The target is a HicA family toxin of a type II toxin-antitoxin system from Cyanophyceae, or possibly one domain of it.

Target sequence: MAIELNSNQQKIYDAIWDEPITRKLKFSKVDGLLSSICENRISRKGSPNVAFAHHGESWGMHRPHPDKGLKTPYIQQIRLFLIDSGLKEEIEADD

Starting binder, a 93-residue minibinder: SNMLSAEELKVILEELKKQLIKLIDEAATEERRQELEALLTLATDSIAKASEPTHTPVQVMFLQSFANFLASEVASLIKEVAEDKAKAAAKNN

Co-folded model of the target and the binder:
């Protein structure tokens, strides 16, 4: 099933794939995007962690400060999650 | 810089999965059980990924990050499930 992103979501998605990898993409932006497109978001009350799951794939991390830019290894992990979950294919199916 | 191998991470994830199964059996509320079952599903999927024959460095970083996430969640849930059980036992007396 294809996923259509709105203008704001598309900006966030495009930033995930910037080359060279951006250091300015905030966790709060990725959180908003993934929350809207993933089957599940796991964030227990009082937990310092958040995870996302889609089509049997998952990605989780310790929640960073929402205004901090994500470090490069986290963006690499997000890219892998988007590929392995099928989200990249679903988003980009709209030629 | 304590990067574990995929095999070492698999062992850790399998232990965390066993702990989740115990916690599911001990869960006193449906809400707690659903939270634990969601984590069990994620652990099972991660073990499958750790079991692949080869991994890129990014894939190993992914597994490490998930194992850290899951260990933190399980540590917290051990306490929370015990507290739920204590509340349920007190109400039955």
């Amino acid at each position: 099933m294809a996923i259509e992103l709105n203008s704001n979501q598309q900006k966030i998605y495009d930033a995930i794939w910037d080359e060279p990898i951006t250091r300015k993409l905030k966790f709060s932006k990725v959180d908003g995007l993934l929350s809207s497109i993933c089957e599940n978001r796991i964030s227990r009350k009082g937990s310092p962690n958040v995870a996302f799951a889609h089509h049997g794939e998952s990605w989780g991390m310790h929640r960073p400060h929402p205004d901090k830019g994500l470090k490069t290894p986290y963006i690499q992990q997000i890219r892998l999650f988007l590929i392995d979950s099928g989200l990249k294919e679903e988003i980009e199916a709209d030629d | 810089s304590n990067m574990l191998s995929a095999e070492e991470l698999k062992v850790i994830l399998e232990e965390l999965k066993k702990q989740l199964i115990k916690l599911i059996d001990e869960a006193a509320t449906e809400e707690r059980r659903q939270e634990l079952e969601a984590l069990l599903t994620l652990a099972t999927d991660s073990i499958a990924k750790a079991s692949e024959p080869t991994h890129t460095p990014v894939q190993v970083m992914f597994l490490q990050s998930f194992a850290n996430f899951l260990a933190s969640e399980v540590a917290s849930l051990i306490k929370e499930v015990a507290e739920d059980k204590a509340k349920a036992a007190a109400k039955n007396n």

The site spans strands, helix and loops of the target. Strand residues include Ile42, Asn49, Ala51 and Glu57 through Met61. The helical part includes Pro73, Tyr74, Gln76, Gln77, Leu80, Phe81 and Asp84, and the loops supply Arg44, Ser47, Pro48 and Gly56.

Nothing here is measured: the structures are predicted, and each change is judged by a model's score for the interface. Every variant is compared with the parent, the best design so far, and all substitutions are in the binder. The first parent has no reliable placement on the target.

## Variant 1: E73F

Glu73, in the binder's third helix, has no assignable partner and becomes an aromatic phenylalanine. The variant is inferior by the score. Its position on the target stays uncertain, so contacts offer no explanation.

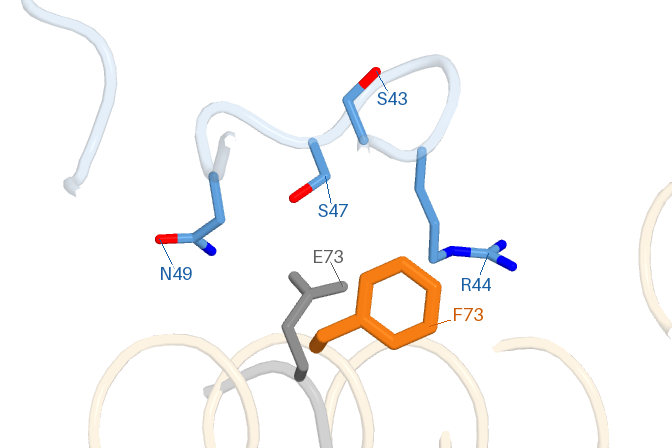
E73F near target Ser43, Arg44, Ser47 and Asn49, with the old side chain gray, the new one orange and target residues blue. These views use one predicted model apiece and draw its polar contacts as dashes; the description keeps to bonds found in a majority of the models.

## Variant 2: E35R, F69Q, E73G

E35R reverses a charge in helix 2, while F69Q and E73G remove a ring and an acid from helix 3. None of the old residues has known contacts. The combination is predicted to be damaging, and no dependable pose emerges. Glycine tends to destabilize helices, but no one substitution can be blamed.

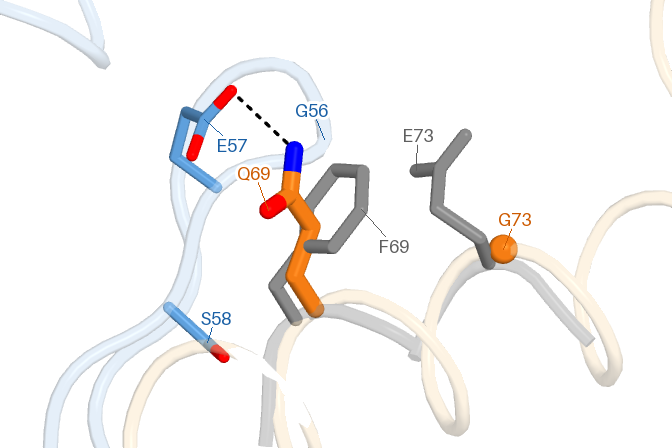
F69Q and E73G with target Gly56, Glu57 and Ser58, the old binder overlaid on the new pose.

## Variant 3: Q59F, E73Y, L77Y

Aromatic rings replace Gln59, Glu73 and Leu77, all in helix 3 and without defined partners. This variant is expected to be a weaker binder. The added aromatic surface fails to settle it on the target.

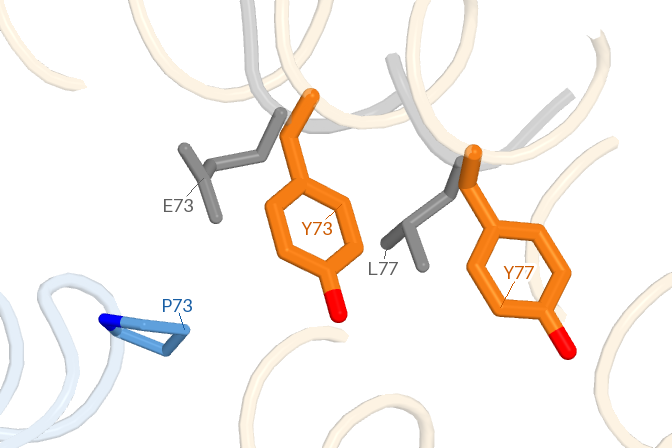
E73Y and L77Y with target Pro73, the old binder overlaid on the new pose.

## Variant 4: S76D

Ser76 in helix 3, whose contacts are unknown, gives way to a negatively charged aspartate. The substitution is predicted to be tolerated, with essentially no change. The pose remains unresolved, and the parent is kept.

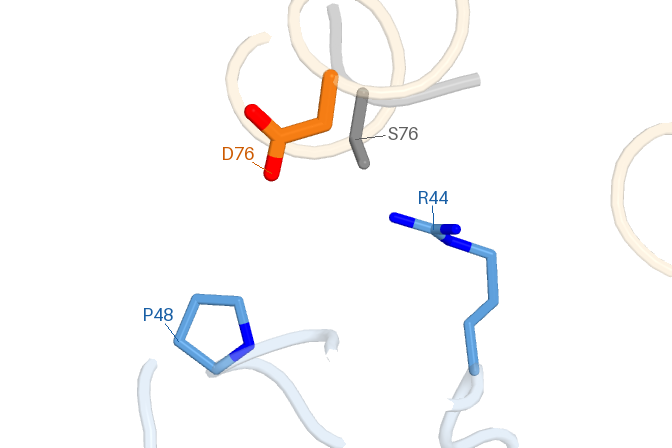
S76D beside target Arg44 and Pro48.

## Variant 5: L42E, Q59N, E73L

Leu42 in helix 2 becomes acidic, while in helix 3 Gln59 is shortened and Glu73 turns hydrophobic. None has an established contact. Together they are computed to be unfavorable. With the binder still unplaced, their effects cannot be separated.

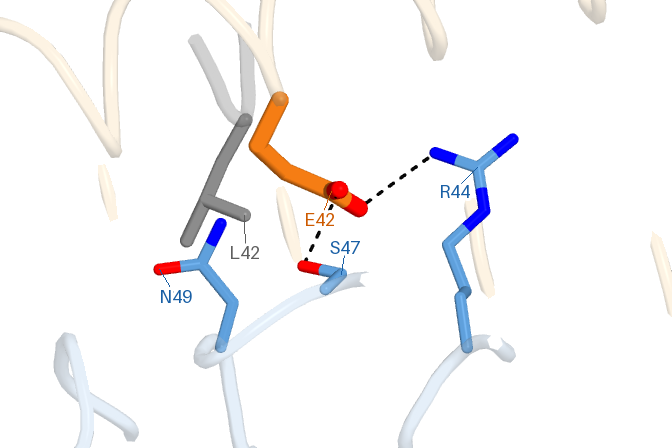
L42E with target Arg44, Ser47 and Asn49, the old binder overlaid on the new pose.

## Variant 6: S72P

Proline replaces Ser72, another helix 3 residue with no assigned partner. By the score, the result is inferior. No trustworthy contacts appear, but proline lacks the backbone NH that a helix needs and may distort this one.

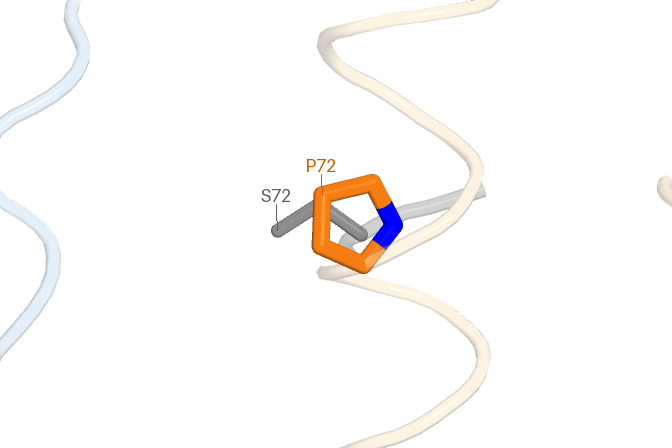
S72P, the old binder overlaid on the new pose, with no target residue close enough to draw.

## Variant 7: E80D

Glu80 in helix 3, with no known contacts, keeps its charge but loses one methylene. The change is computed to be unfavorable in this parent. Neither design docks convincingly, so the cause is unclear.

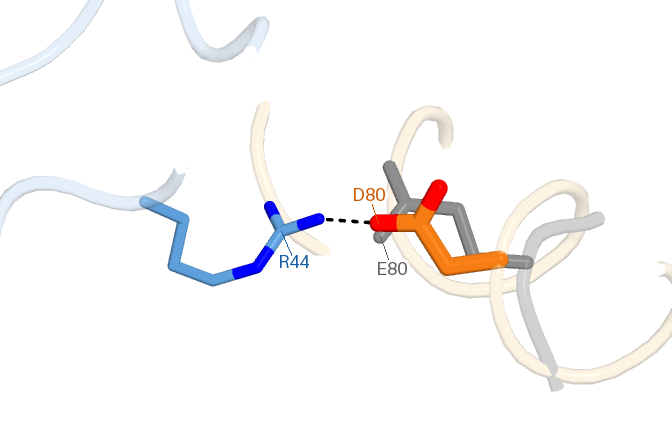
E80D beside target Arg44.

## Variant 8: F69E

Phe69 in helix 3, so far without a defined partner, is exchanged for glutamate. A weaker binder is expected. The pose is still uncertain, though losing a large nonpolar surface is a plausible cost.

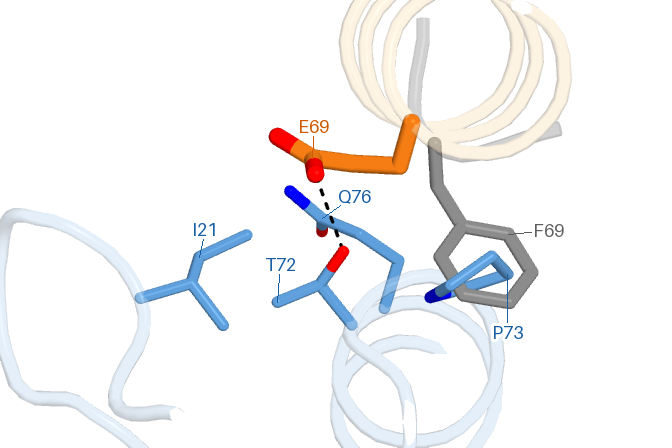
F69E with target Ile21, Thr72, Pro73 and Gln76, the old binder overlaid on the new pose.

## Variant 9: R32D

This substitution reverses the charge of Arg32 in helix 2, whose target neighbors are undetermined. It is predicted to be damaging. There is no reliable interface from which to read a reason.

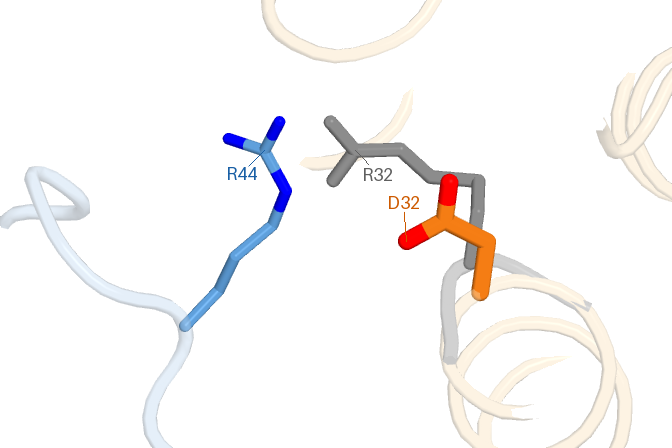
R32D beside target Arg44.

## Variant 10: L77H

Leu77 in helix 3, with no assignable contacts, becomes the more polar histidine. The variant is inferior by the score and remains unplaced. Leucine's nonpolar character or its preference for helices may matter here.

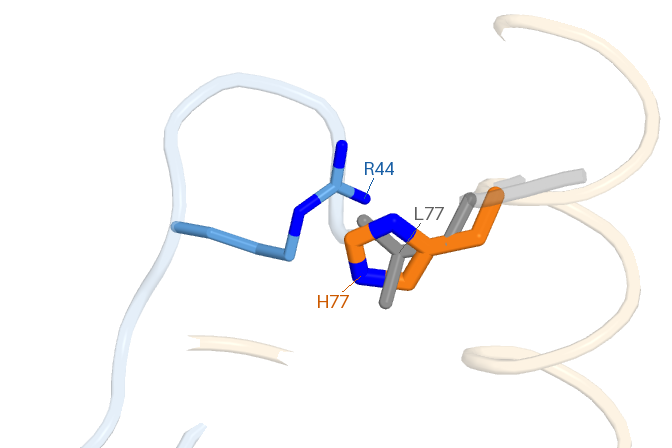
L77H beside target Arg44.

## Variant 11: S65T

Ser65 in helix 3, also without known partners, gains a methyl group as threonine. The variant is far superior by the score and becomes the parent.

The binder now has a well-defined pose. Thr65 rests against target Met61, Tyr74 and Gln77 and hydrogen-bonds to Gln77. The methyl probably fills a small space between strand and helix while the hydroxyl serves the polar partner, which may be enough to settle the whole interface.

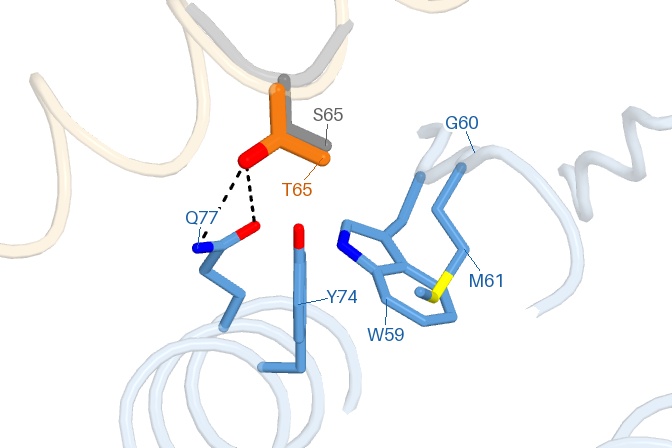
S65T among target Trp59, Gly60, Met61, Tyr74 and Gln77.

## Variant 12: E80D

The shorter acid is now tried in the Thr65 parent, where Glu80 forms a salt bridge with target Arg44. It is predicted to be tolerated, with no real gain or loss, and is not carried forward.

Asp80 keeps the salt bridge, and binder Ser76 gains a hydrogen bond to Arg44. The flexible arginine can apparently reach either acid. The contrast with variant 7 suggests that a substitution's effect depends on its background.

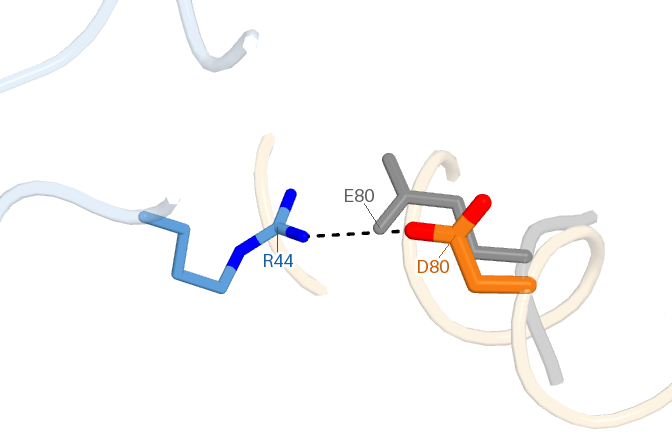
E80D and target Arg44.

## Variant 13: F62Y

Phe62 in helix 3 lies against target Ser58, Trp59, Gln77, Leu80 and Phe81, and tyrosine adds a hydroxyl to its ring. This is computed to be favorable, and Tyr62 joins the parent.

The ring keeps the same neighbors and gains a hydrogen bond to the backbone of Ser58, although binder Thr65 loses touch with target Tyr74. The likely benefit is a polar anchor on the strand with the ring's hydrophobic packing preserved.

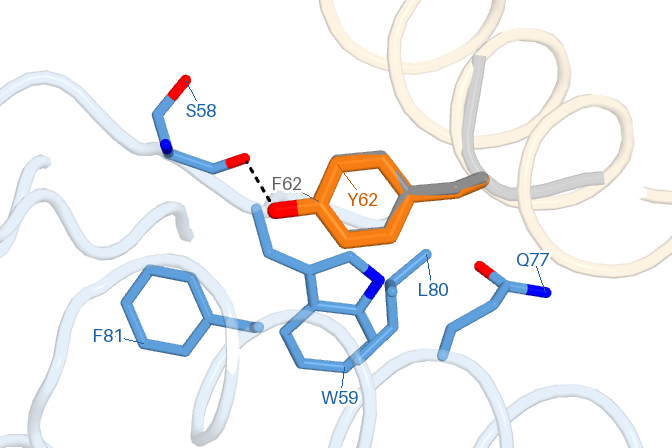
F62Y among target Ser58, Trp59, Gln77, Leu80 and Phe81.

## Variant 14: A38Q, K49R, Q59E

In helix 2, Ala38 makes no lasting target contact, while Lys49 lies against target Glu57 and forms a salt bridge with it. In helix 3, Gln59 touches target Leu80. With all three replaced, the variant is expected to be a stronger binder, and it becomes the parent.

Gln38 reaches target Ile42, and Arg49 forms salt bridges with both Glu57 and Asp84, as arginine's broad charged group allows. Glu59 still touches Leu80 but brings a negative charge close to Asp84. The new contacts may outweigh that repulsion, though no substitution can be credited alone.

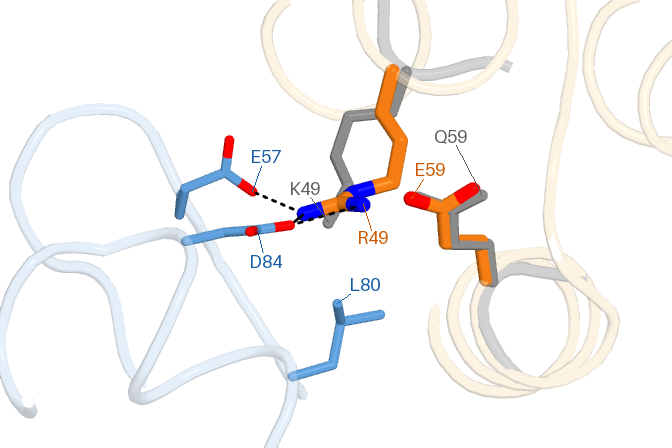
K49R and Q59E with target Glu57, Leu80 and Asp84.

## Variant 15: E73R

Glu73 forms a salt bridge with target Arg44, hydrogen-bonds to Ser47 and Asn49, and lies against Asn49. Reversing its charge is predicted to be severely damaging.

The binder loses its defined pose. Arginine would forfeit the salt bridge and face another positive charge. Every earlier variant lacking Glu73 is also inferior by the score, which suggests that the acid itself is valuable.

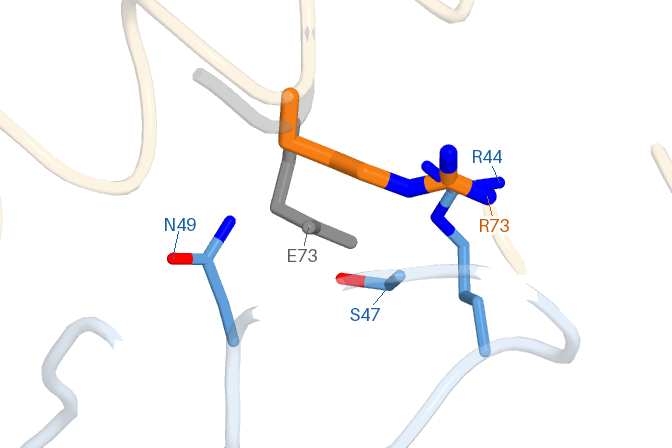
E73R with target Arg44, Ser47 and Asn49, the variant overlaid on the parent's pose.

## Variant 16: L77K

Leu77 rests against target Arg44, and lysine puts a positive charge in its place. A much weaker binder is expected.

No reliable placement survives. Repulsion from Arg44 may contribute, but histidine is also unfavorable in the starting design, so losing leucine's nonpolar packing may be the shared cause.

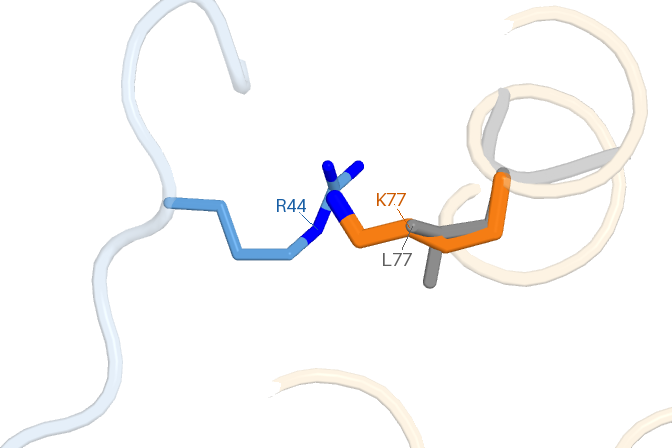
L77K with target Arg44, the variant overlaid on the parent's pose.

## Variant 17: L42E, D45N, Y62E

In helix 2, Leu42 contacts target Ile42 and Ser58, and Asp45 touches Gly56. Tyr62 holds its backbone hydrogen bond to Ser58 and its packing around Trp59, Leu80 and Phe81. Replacing all three is computed to be highly unfavorable.

The pose becomes uncertain again. Two packing residues have turned into acids, which are costly to bury and would add negative charge to a site containing Glu57 and Asp84. That is a likely cause, but the individual effects are unresolved.

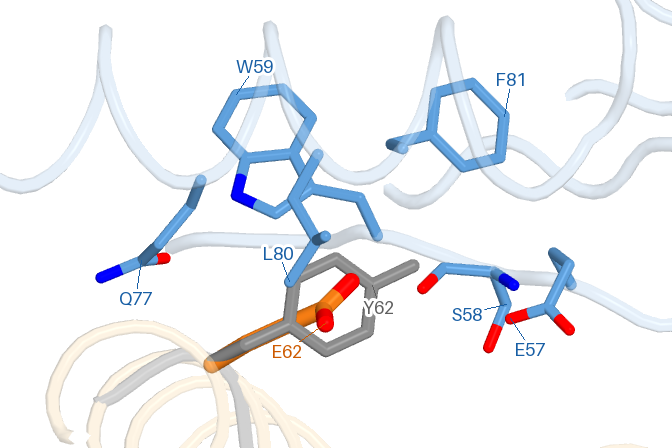
Y62E with target Glu57, Ser58, Trp59, Gln77, Leu80 and Phe81.

## What the target wants

The best design is variant 14, which carries A38Q, K49R, Q59E, F62Y and S65T. It is far superior to the start by the score and has a confidently predicted interface.

Final sequence: SNMLSAEELKVILEELKKQLIKLIDEAATEERRQELEQLLTLATDSIARASEPTHTPVEVMYLQTFANFLASEVASLIKEVAEDKAKAAAKNN

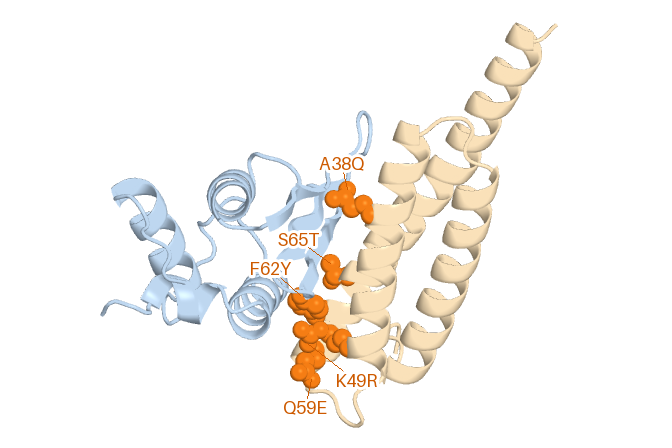
The final complex, with the target pale blue, the binder pale orange and side chains that differ from the start as orange spheres.

The predictions favor a binder whose third helix carries the center of the interface. Position 65 is best served by threonine, packing on target Met61 and hydrogen-bonding to Gln77. Position 62 favors tyrosine, with its ring against Trp59, Leu80 and Phe81 and a hydrogen bond to the Ser58 backbone. Nonpolar binder residues surround this pair: Phe69 on target Asn49, Ala51 and Gly60, Val58 on Gln76 and Leu80, Met61 on Pro73, and Leu42 on Ile42 and Ser58.

Around target Arg44, the predictions favor glutamate at binder position 73, leucine at 77 and either acid at 80, with binder Ser72 hydrogen-bonding to nearby Asn49. The acidic side of the site, Glu57 and Asp84, pairs with a basic residue at binder position 49, although Arg49 and Gln38 are supported only as part of a combination.

The modelled results argue against positive charges at 73 and 77, proline at 72, and acids at the packing positions 69, 42 and 62, the last two tested only alongside other changes. Like charges remain between binder Glu59 and target Asp84 and between binder Arg32 and target Arg44. Relieving them is not an assured gain, since R32D is computed to be unfavorable in the starting design.